The target is a bacterial YgiT-type zinc finger protein.

Target sequence: MKCLICQQGETKQGKVTVPLEREGVILIFKNVPAEVCENCGEYYLSEQTTDLLLEQAENAIAHGTQLEVRQFAA

Starting nanobody, numbered sequentially: QVQLQESGGGLVQAGGSLRLSCTTSGFTEGFQSLSWFRQAPGEEREFVGRIEVIIGPTRYADSVKGRFTISRDNAKNTFYLQMNSLKTEDTAVYYCAARYLAERGPYWGQGTQVTVSS

All structures and effects described here are a structural model's predictions, plausible but untested by experiment.

What happens to complex formation when the starting binder, the first template, has leucine in place of both Phe31 and Ile54, threonine in place of Ile55 and alanine in place of Arg99?

Result: Complex formation is predicted to be about the same, so the template stays. Position 54 keeps target Pro19 but loses Leu20 and Glu21, Thr55 still meets Pro19, and position 31 makes no steady contact. Ala99 gives up a salt bridge to target Glu42 and a hydrogen bond to the Tyr43 backbone. Binder Gln32 now bonds to both, which may compensate.

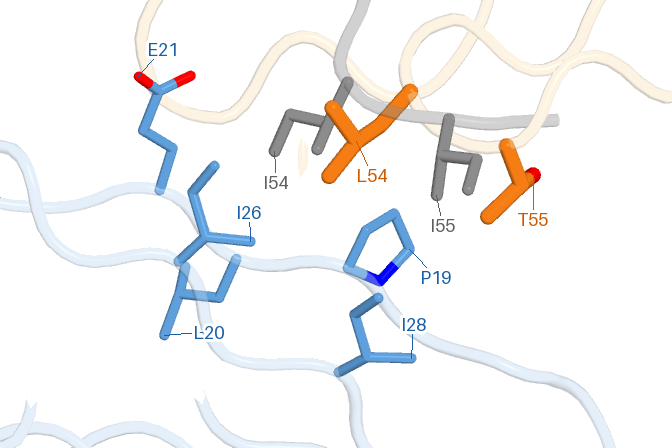
Leucine and threonine in place of Ile54 and Ile55 near target Pro19, Leu20 and Glu21, with old side chains gray, new ones orange and target residues blue. The close-ups each come from a single predicted structure, whose polar contacts are dashed; the description keeps to bonds found in a majority of the models.

How does a variant with serine in place of Arg50 compare with the template?

Result: It probably underperforms. In CDR2, Arg50 pairs with target Glu42, lies against Gly41 and hydrogen-bonds to the Cys40 backbone. Short, neutral serine keeps none of this, and a new salt bridge from binder Arg59 to Glu42 apparently cannot make up the loss.

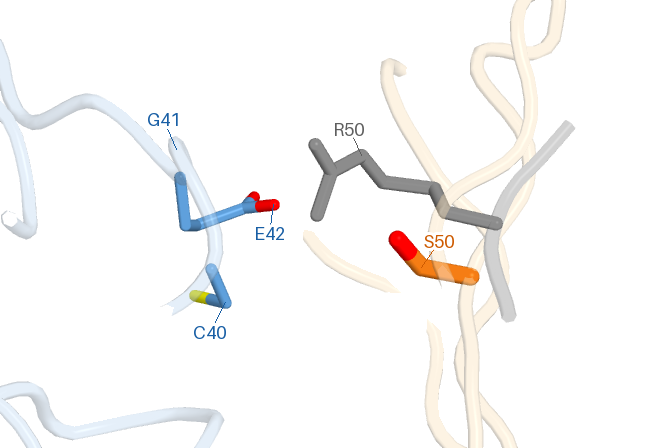
Serine in place of Arg50, with target Cys40, Gly41 and Glu42.

Assume histidine in place of the binder's Ala102. Is binding predicted to drop?

Result: No, it is predicted to stay level, and the template is kept. This CDR3 position grazes a target helix either way, at Thr50 before and Leu54 after. A new hydrogen bond from binder Arg104 to the target's Leu45 backbone brings no evident benefit.

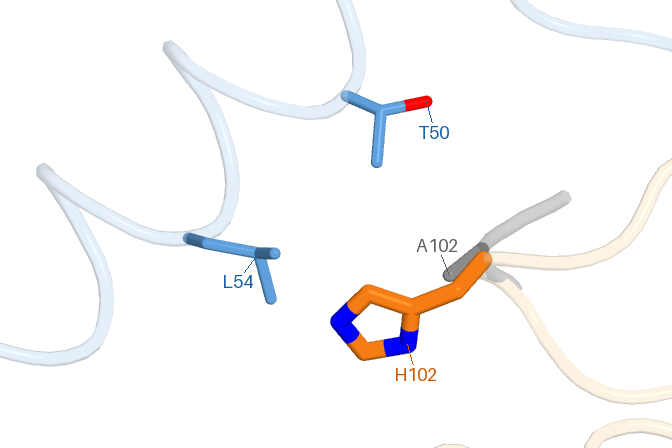
Histidine in place of Ala102, with target Thr50 and Leu54.

True or false: with arginine in place of Glu29, lysine in place of Arg50, valine in place of Leu101 and aspartate in place of Ala102, is the variant predicted to bind less well than the template?

Result: True, predicted binding is far weaker, and the variant cannot be placed reliably on the target. In the template, Glu29 of CDR1 pairs with target Arg22, and Arg50 with target Glu42, while positions 101 and 102 make only glancing contact. Reversing the charge beside Arg22 could cause repulsion, but no replacement is tested alone.

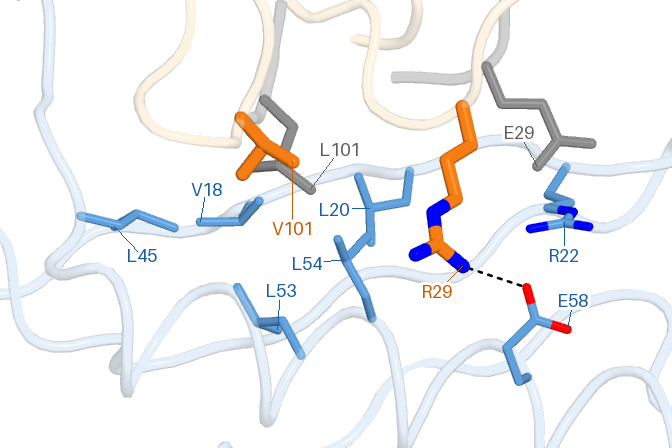
Valine and arginine in place of Leu101 and Glu29, with target Val18, Leu20, Arg22 and Leu45.

Does the binder improve, worsen or hold steady with tryptophan in place of Gln32, valine in place of Arg99, tyrosine in place of Leu101 and alanine in place of Pro106?

Result: It likely worsens greatly, and no dependable complex emerges. The replacements remove side chains that hydrogen-bond to target Pro19 and Tyr43, pair with Glu42 and cover Ile5. Two bulky rings might also crowd the interface, though the effects cannot be separated.

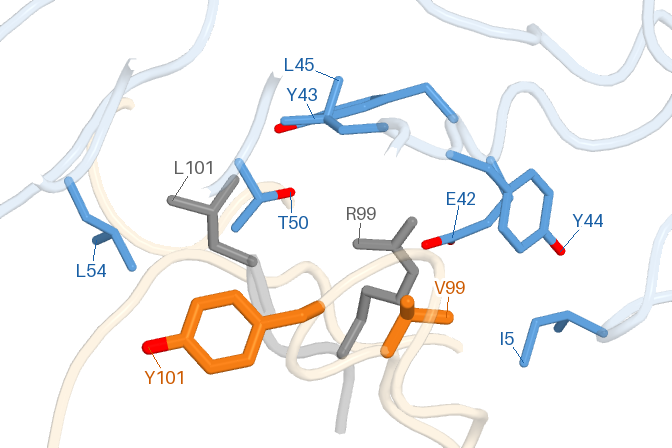
Tyrosine and valine in place of Leu101 and Arg99, with target Glu42, Tyr43 and Leu45.

Which way does binding move with isoleucine in place of the binder's Leu101?

Result: Predicted binding stays flat, and the template stands. Leucine brushes a largely hydrophobic target patch, whereas isoleucine settles against its Leu45 and Leu53. Either aliphatic shape seems acceptable.

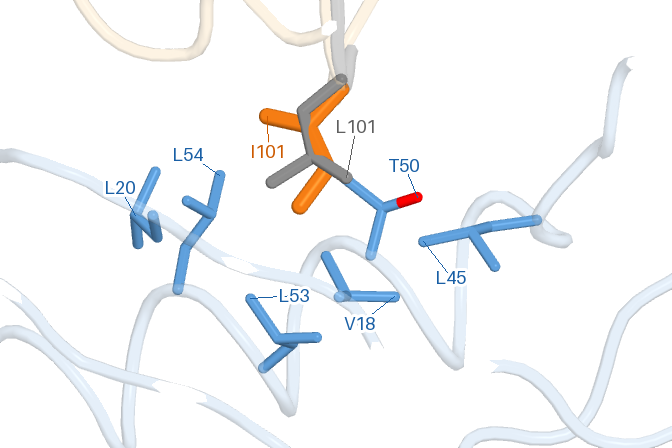
Isoleucine in place of Leu101, with target Val18, Leu20, Leu45 and Leu53.

What happens to complex formation with aspartate in place of the binder's Ile55?

Result: It is predicted to be disfavoured. Ile55 rests on target Pro19, and aspartate loses that contact, plausibly because a carboxylate is a poor partner for a nonpolar ring. Hydrogen bonds from binder Glu29, Gln32 and Arg45 to the target backbone also disappear, although other contacts form.

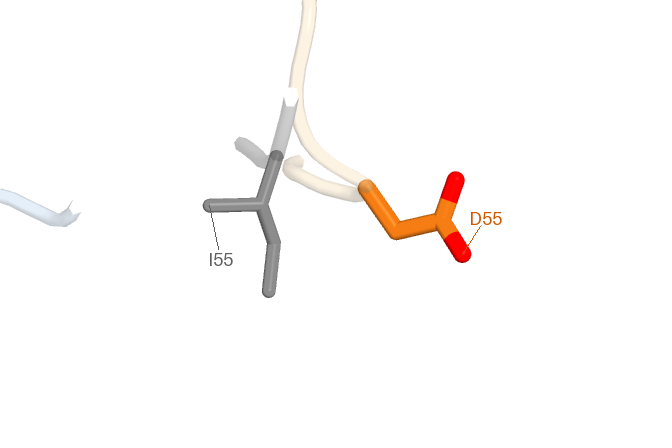
Aspartate in place of Ile55, with the old binder laid onto the new pose and no target residue near enough to draw.

How does a variant with glutamate in place of Gly105 compare with the template?

Result: It probably outperforms the template, and takes over that role. Glycine makes no steady contact, and glutamate only grazes target Leu4, which hardly explains the gain. The effect may be indirect: binder Ser33, Arg59 and Arg99 gain contacts with target Glu42, Gly41 and Tyr44, respectively, though bonds to the Pro19 and Cys40 backbones are lost.

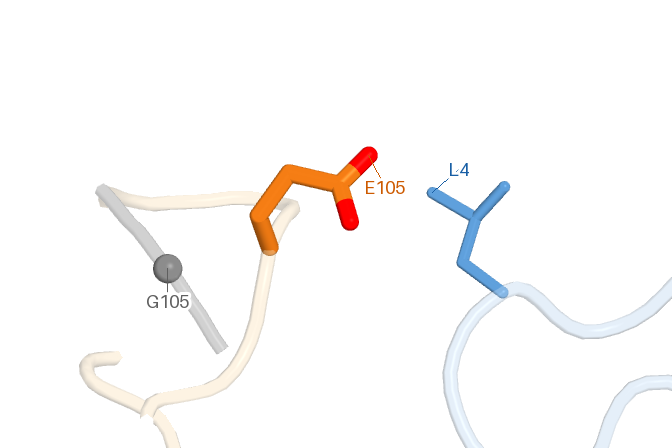
Glutamate in place of Gly105, with target Leu4.

Assume the new template receives tyrosine in place of both Ile54 and Arg59, glutamate in place of Arg99 and asparagine in place of Pro106. Is binding predicted to drop?

Result: Yes, it is predicted to drop steeply, leaving the binding geometry uncertain. Glu99 would put a negative charge where arginine pairs with target Glu42. The other replacements could also disturb packing on target Pro19, Cys40 and Ile5.

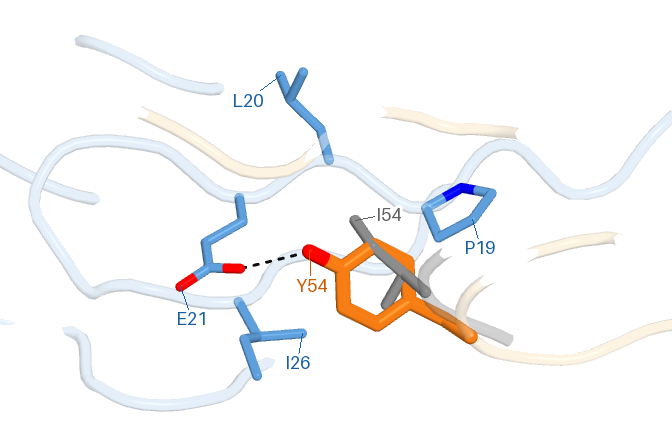
Tyrosine in place of Ile54, with target Pro19, Leu20, Glu21 and Ile26.

True or false: with tyrosine in place of both Ser33 and Arg50, and tryptophan in place of both Ile55 and Arg59, does the variant fall short of the template?

Result: True, it is predicted to bind far less well, with no trustworthy arrangement. In the template, Ser33 and Arg50 engage target Glu42, Arg59 bonds to the Glu38 backbone, and Ile55 meets Pro19. Large aromatic groups probably cannot reproduce this largely polar network in the space available.

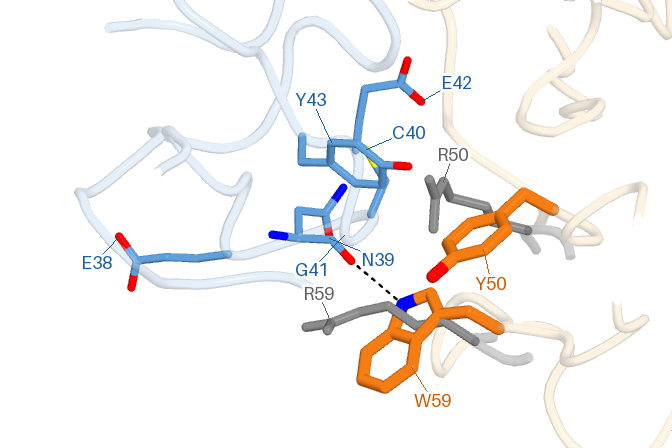
Tyrosine and tryptophan in place of Arg50 and Arg59, with target Glu38 through Tyr43.

Is binding improved, impaired or maintained in a variant with asparagine in place of Arg50, histidine in place of Arg59, isoleucine in place of Arg99 and glycine in place of Leu101?

Result: It is likely to be severely impaired, and the new contacts cannot be assigned. The arginines facing the target's acidic Glu38 to Glu42 stretch are gone, as is the leucine that now lies against target Val18, Leu20 and Leu45. Lost charge pairing and lost packing may both contribute.

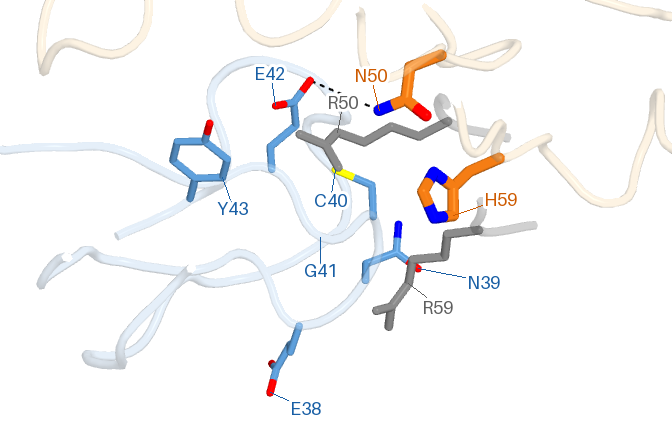
Asparagine and histidine in place of Arg50 and Arg59, with target Glu38 through Tyr43.

Which way does binding move when the binder has threonine in place of Ile55, leucine in place of Gly56, glycine in place of Ala102 and proline in place of Glu105?

Result: Downward, by prediction. Leu56 takes over target Pro19 from position 55, and the Gly102 backbone bonds to target Thr50. However, binder Ile54 trades target Leu20 and Glu21 for Ile28, and position 105 leaves target Leu4. The shifted CDR2 packing or the removal of the helpful Glu105 could be responsible.

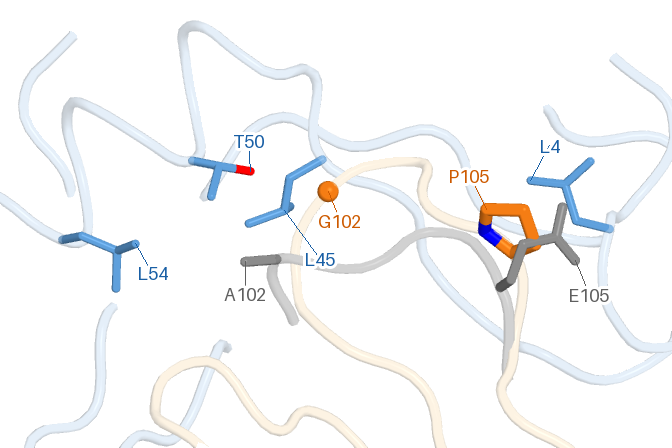
Glycine and proline in place of Ala102 and Glu105, with target Leu4, Leu45, Thr50 and Leu54.

What happens to complex formation when the binder has alanine in place of Val53, threonine in place of Ile55, lysine in place of Arg99 and leucine in place of Arg104?

Result: It is predicted to be favoured, and all these replacements enter the template. Ala53 newly brushes target Pro19, on which Thr55 still rests. Lys99 lies against target Glu42 and Tyr44 without arginine's salt bridge or hydrogen bond. Leu104 keeps the contact with target Leu4 and may suit that nonpolar neighbour better, but the contacts single out no cause.

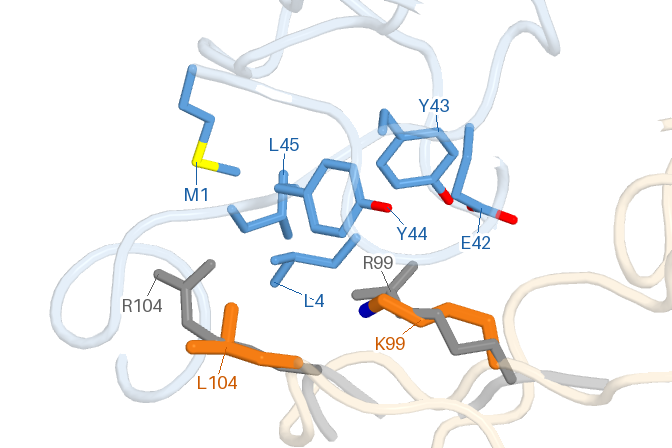
Lysine and leucine in place of Arg99 and Arg104, with target Leu4, Glu42 and Tyr44.

How does a variant with leucine in place of Gly30 compare with this template?

Result: It probably does better, and becomes the template. Glycine in CDR1 only skims target Leu20, whereas leucine reaches Leu54 on the target helix, plausibly burying more hydrophobic surface. Binder Glu29 also regains a bond to the target's Glu23 backbone, and binder Ile54 adds contact with target Ile26.

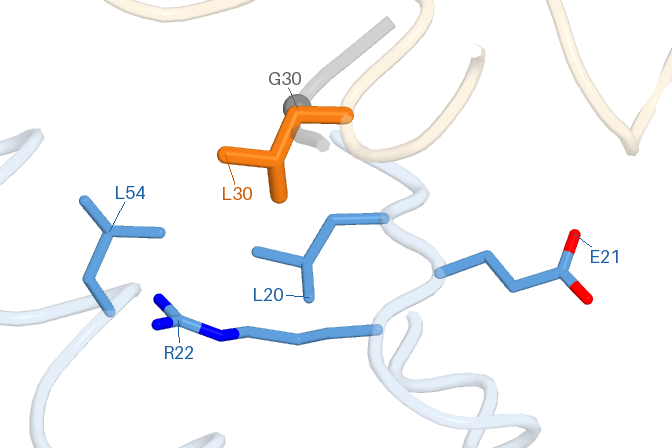
Leucine in place of Gly30, with target Leu20, Glu21, Arg22 and Leu54.

Assume leucine in place of the binder's Arg59. Is binding predicted to drop?

Result: Yes, a large drop is predicted. Arginine hydrogen-bonds to the backbone of target Glu38 and Asn39 while lying across Cys40 and Gly41. Leucine retains only the Cys40 contact, which suggests that this loop needs arginine's reach and hydrogen-bond donors.

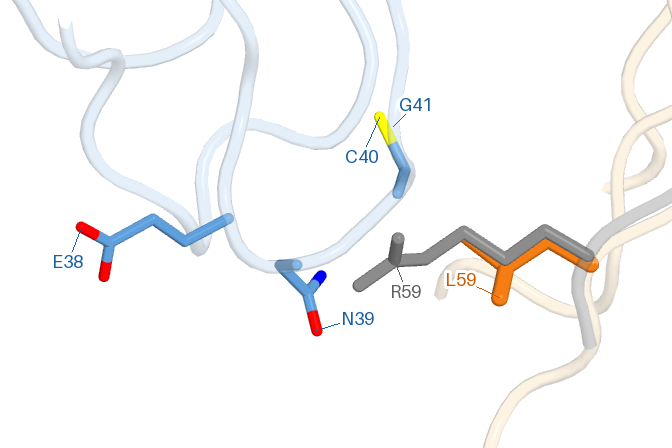
Leucine in place of Arg59, with target Glu38, Asn39, Cys40 and Gly41.

True or false: with glutamine in place of Pro106, does the variant fall short of the template?

Result: True, its predicted binding is much weaker. Both residues contact target Ile5, but binder Glu29, Arg45 and Leu101 lose links to target Glu23, Gln8 and Val18, respectively. Proline's rigid ring may hold CDR3 in a shape that supports the wider interface.

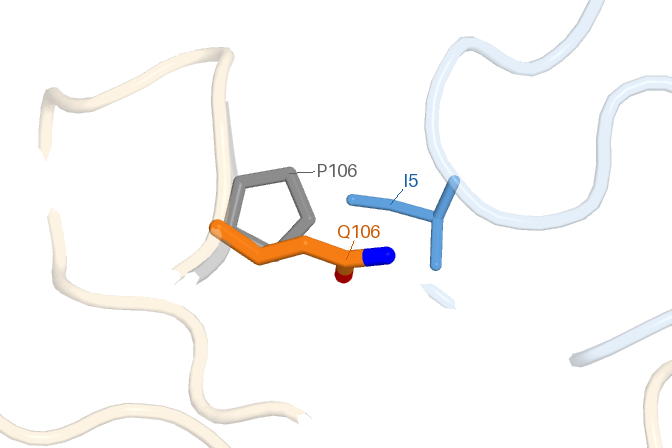
Glutamine in place of Pro106, with target Ile5.

The best design carries Leu30, Ala53, Thr55, Lys99, Leu104 and Glu105. It is predicted to bind far better than the starting nanobody, with a confidently modelled interface.

Final sequence: QVQLQESGGGLVQAGGSLRLSCTTSGFTELFQSLSWFRQAPGEEREFVGRIEAITGPTRYADSVKGRFTISRDNAKNTFYLQMNSLKTEDTAVYYCAAKYLAELEPYWGQGTQVTVSS

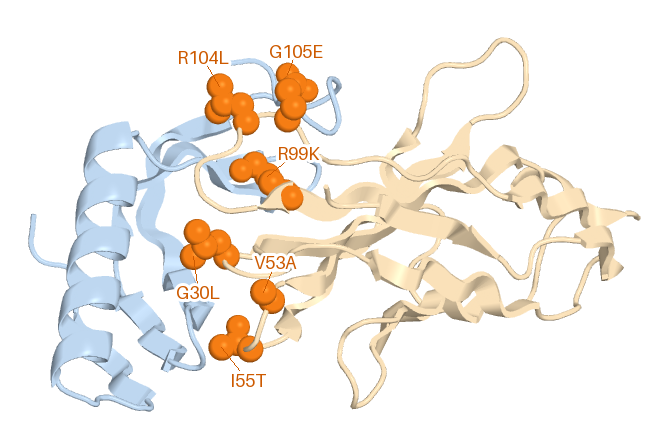
The final complex, with the target pale blue, the binder pale orange and side chains that differ from the start as orange spheres.

Around the target's Glu38 to Glu42 stretch, the predictions favour long, positive hydrogen-bond donors at binder positions 50 and 59, with polar Gln32 and Ser33 nearby. Position 99 seems more tolerant, accepting lysine or alanine alongside other replacements.

Elsewhere they favour nonpolar packing: binder Leu30 on target Leu54, binder Ile54 along the target's Pro19 strand, leucine or isoleucine at 101 against target Leu45, and proline at 106 on target Ile5. Framework Phe37, Phe47 and Trp108 add packing on target Ile5, Cys6 and Cys40, though their importance is untested. Glutamate is preferred to glycine at 105, perhaps for indirect reasons. The predictions argue against serine at 50, aspartate at 55, leucine at 59 and glutamine at 106, and, less specifically, against combinations that reverse paired charges or crowd polar contacts with aromatic rings.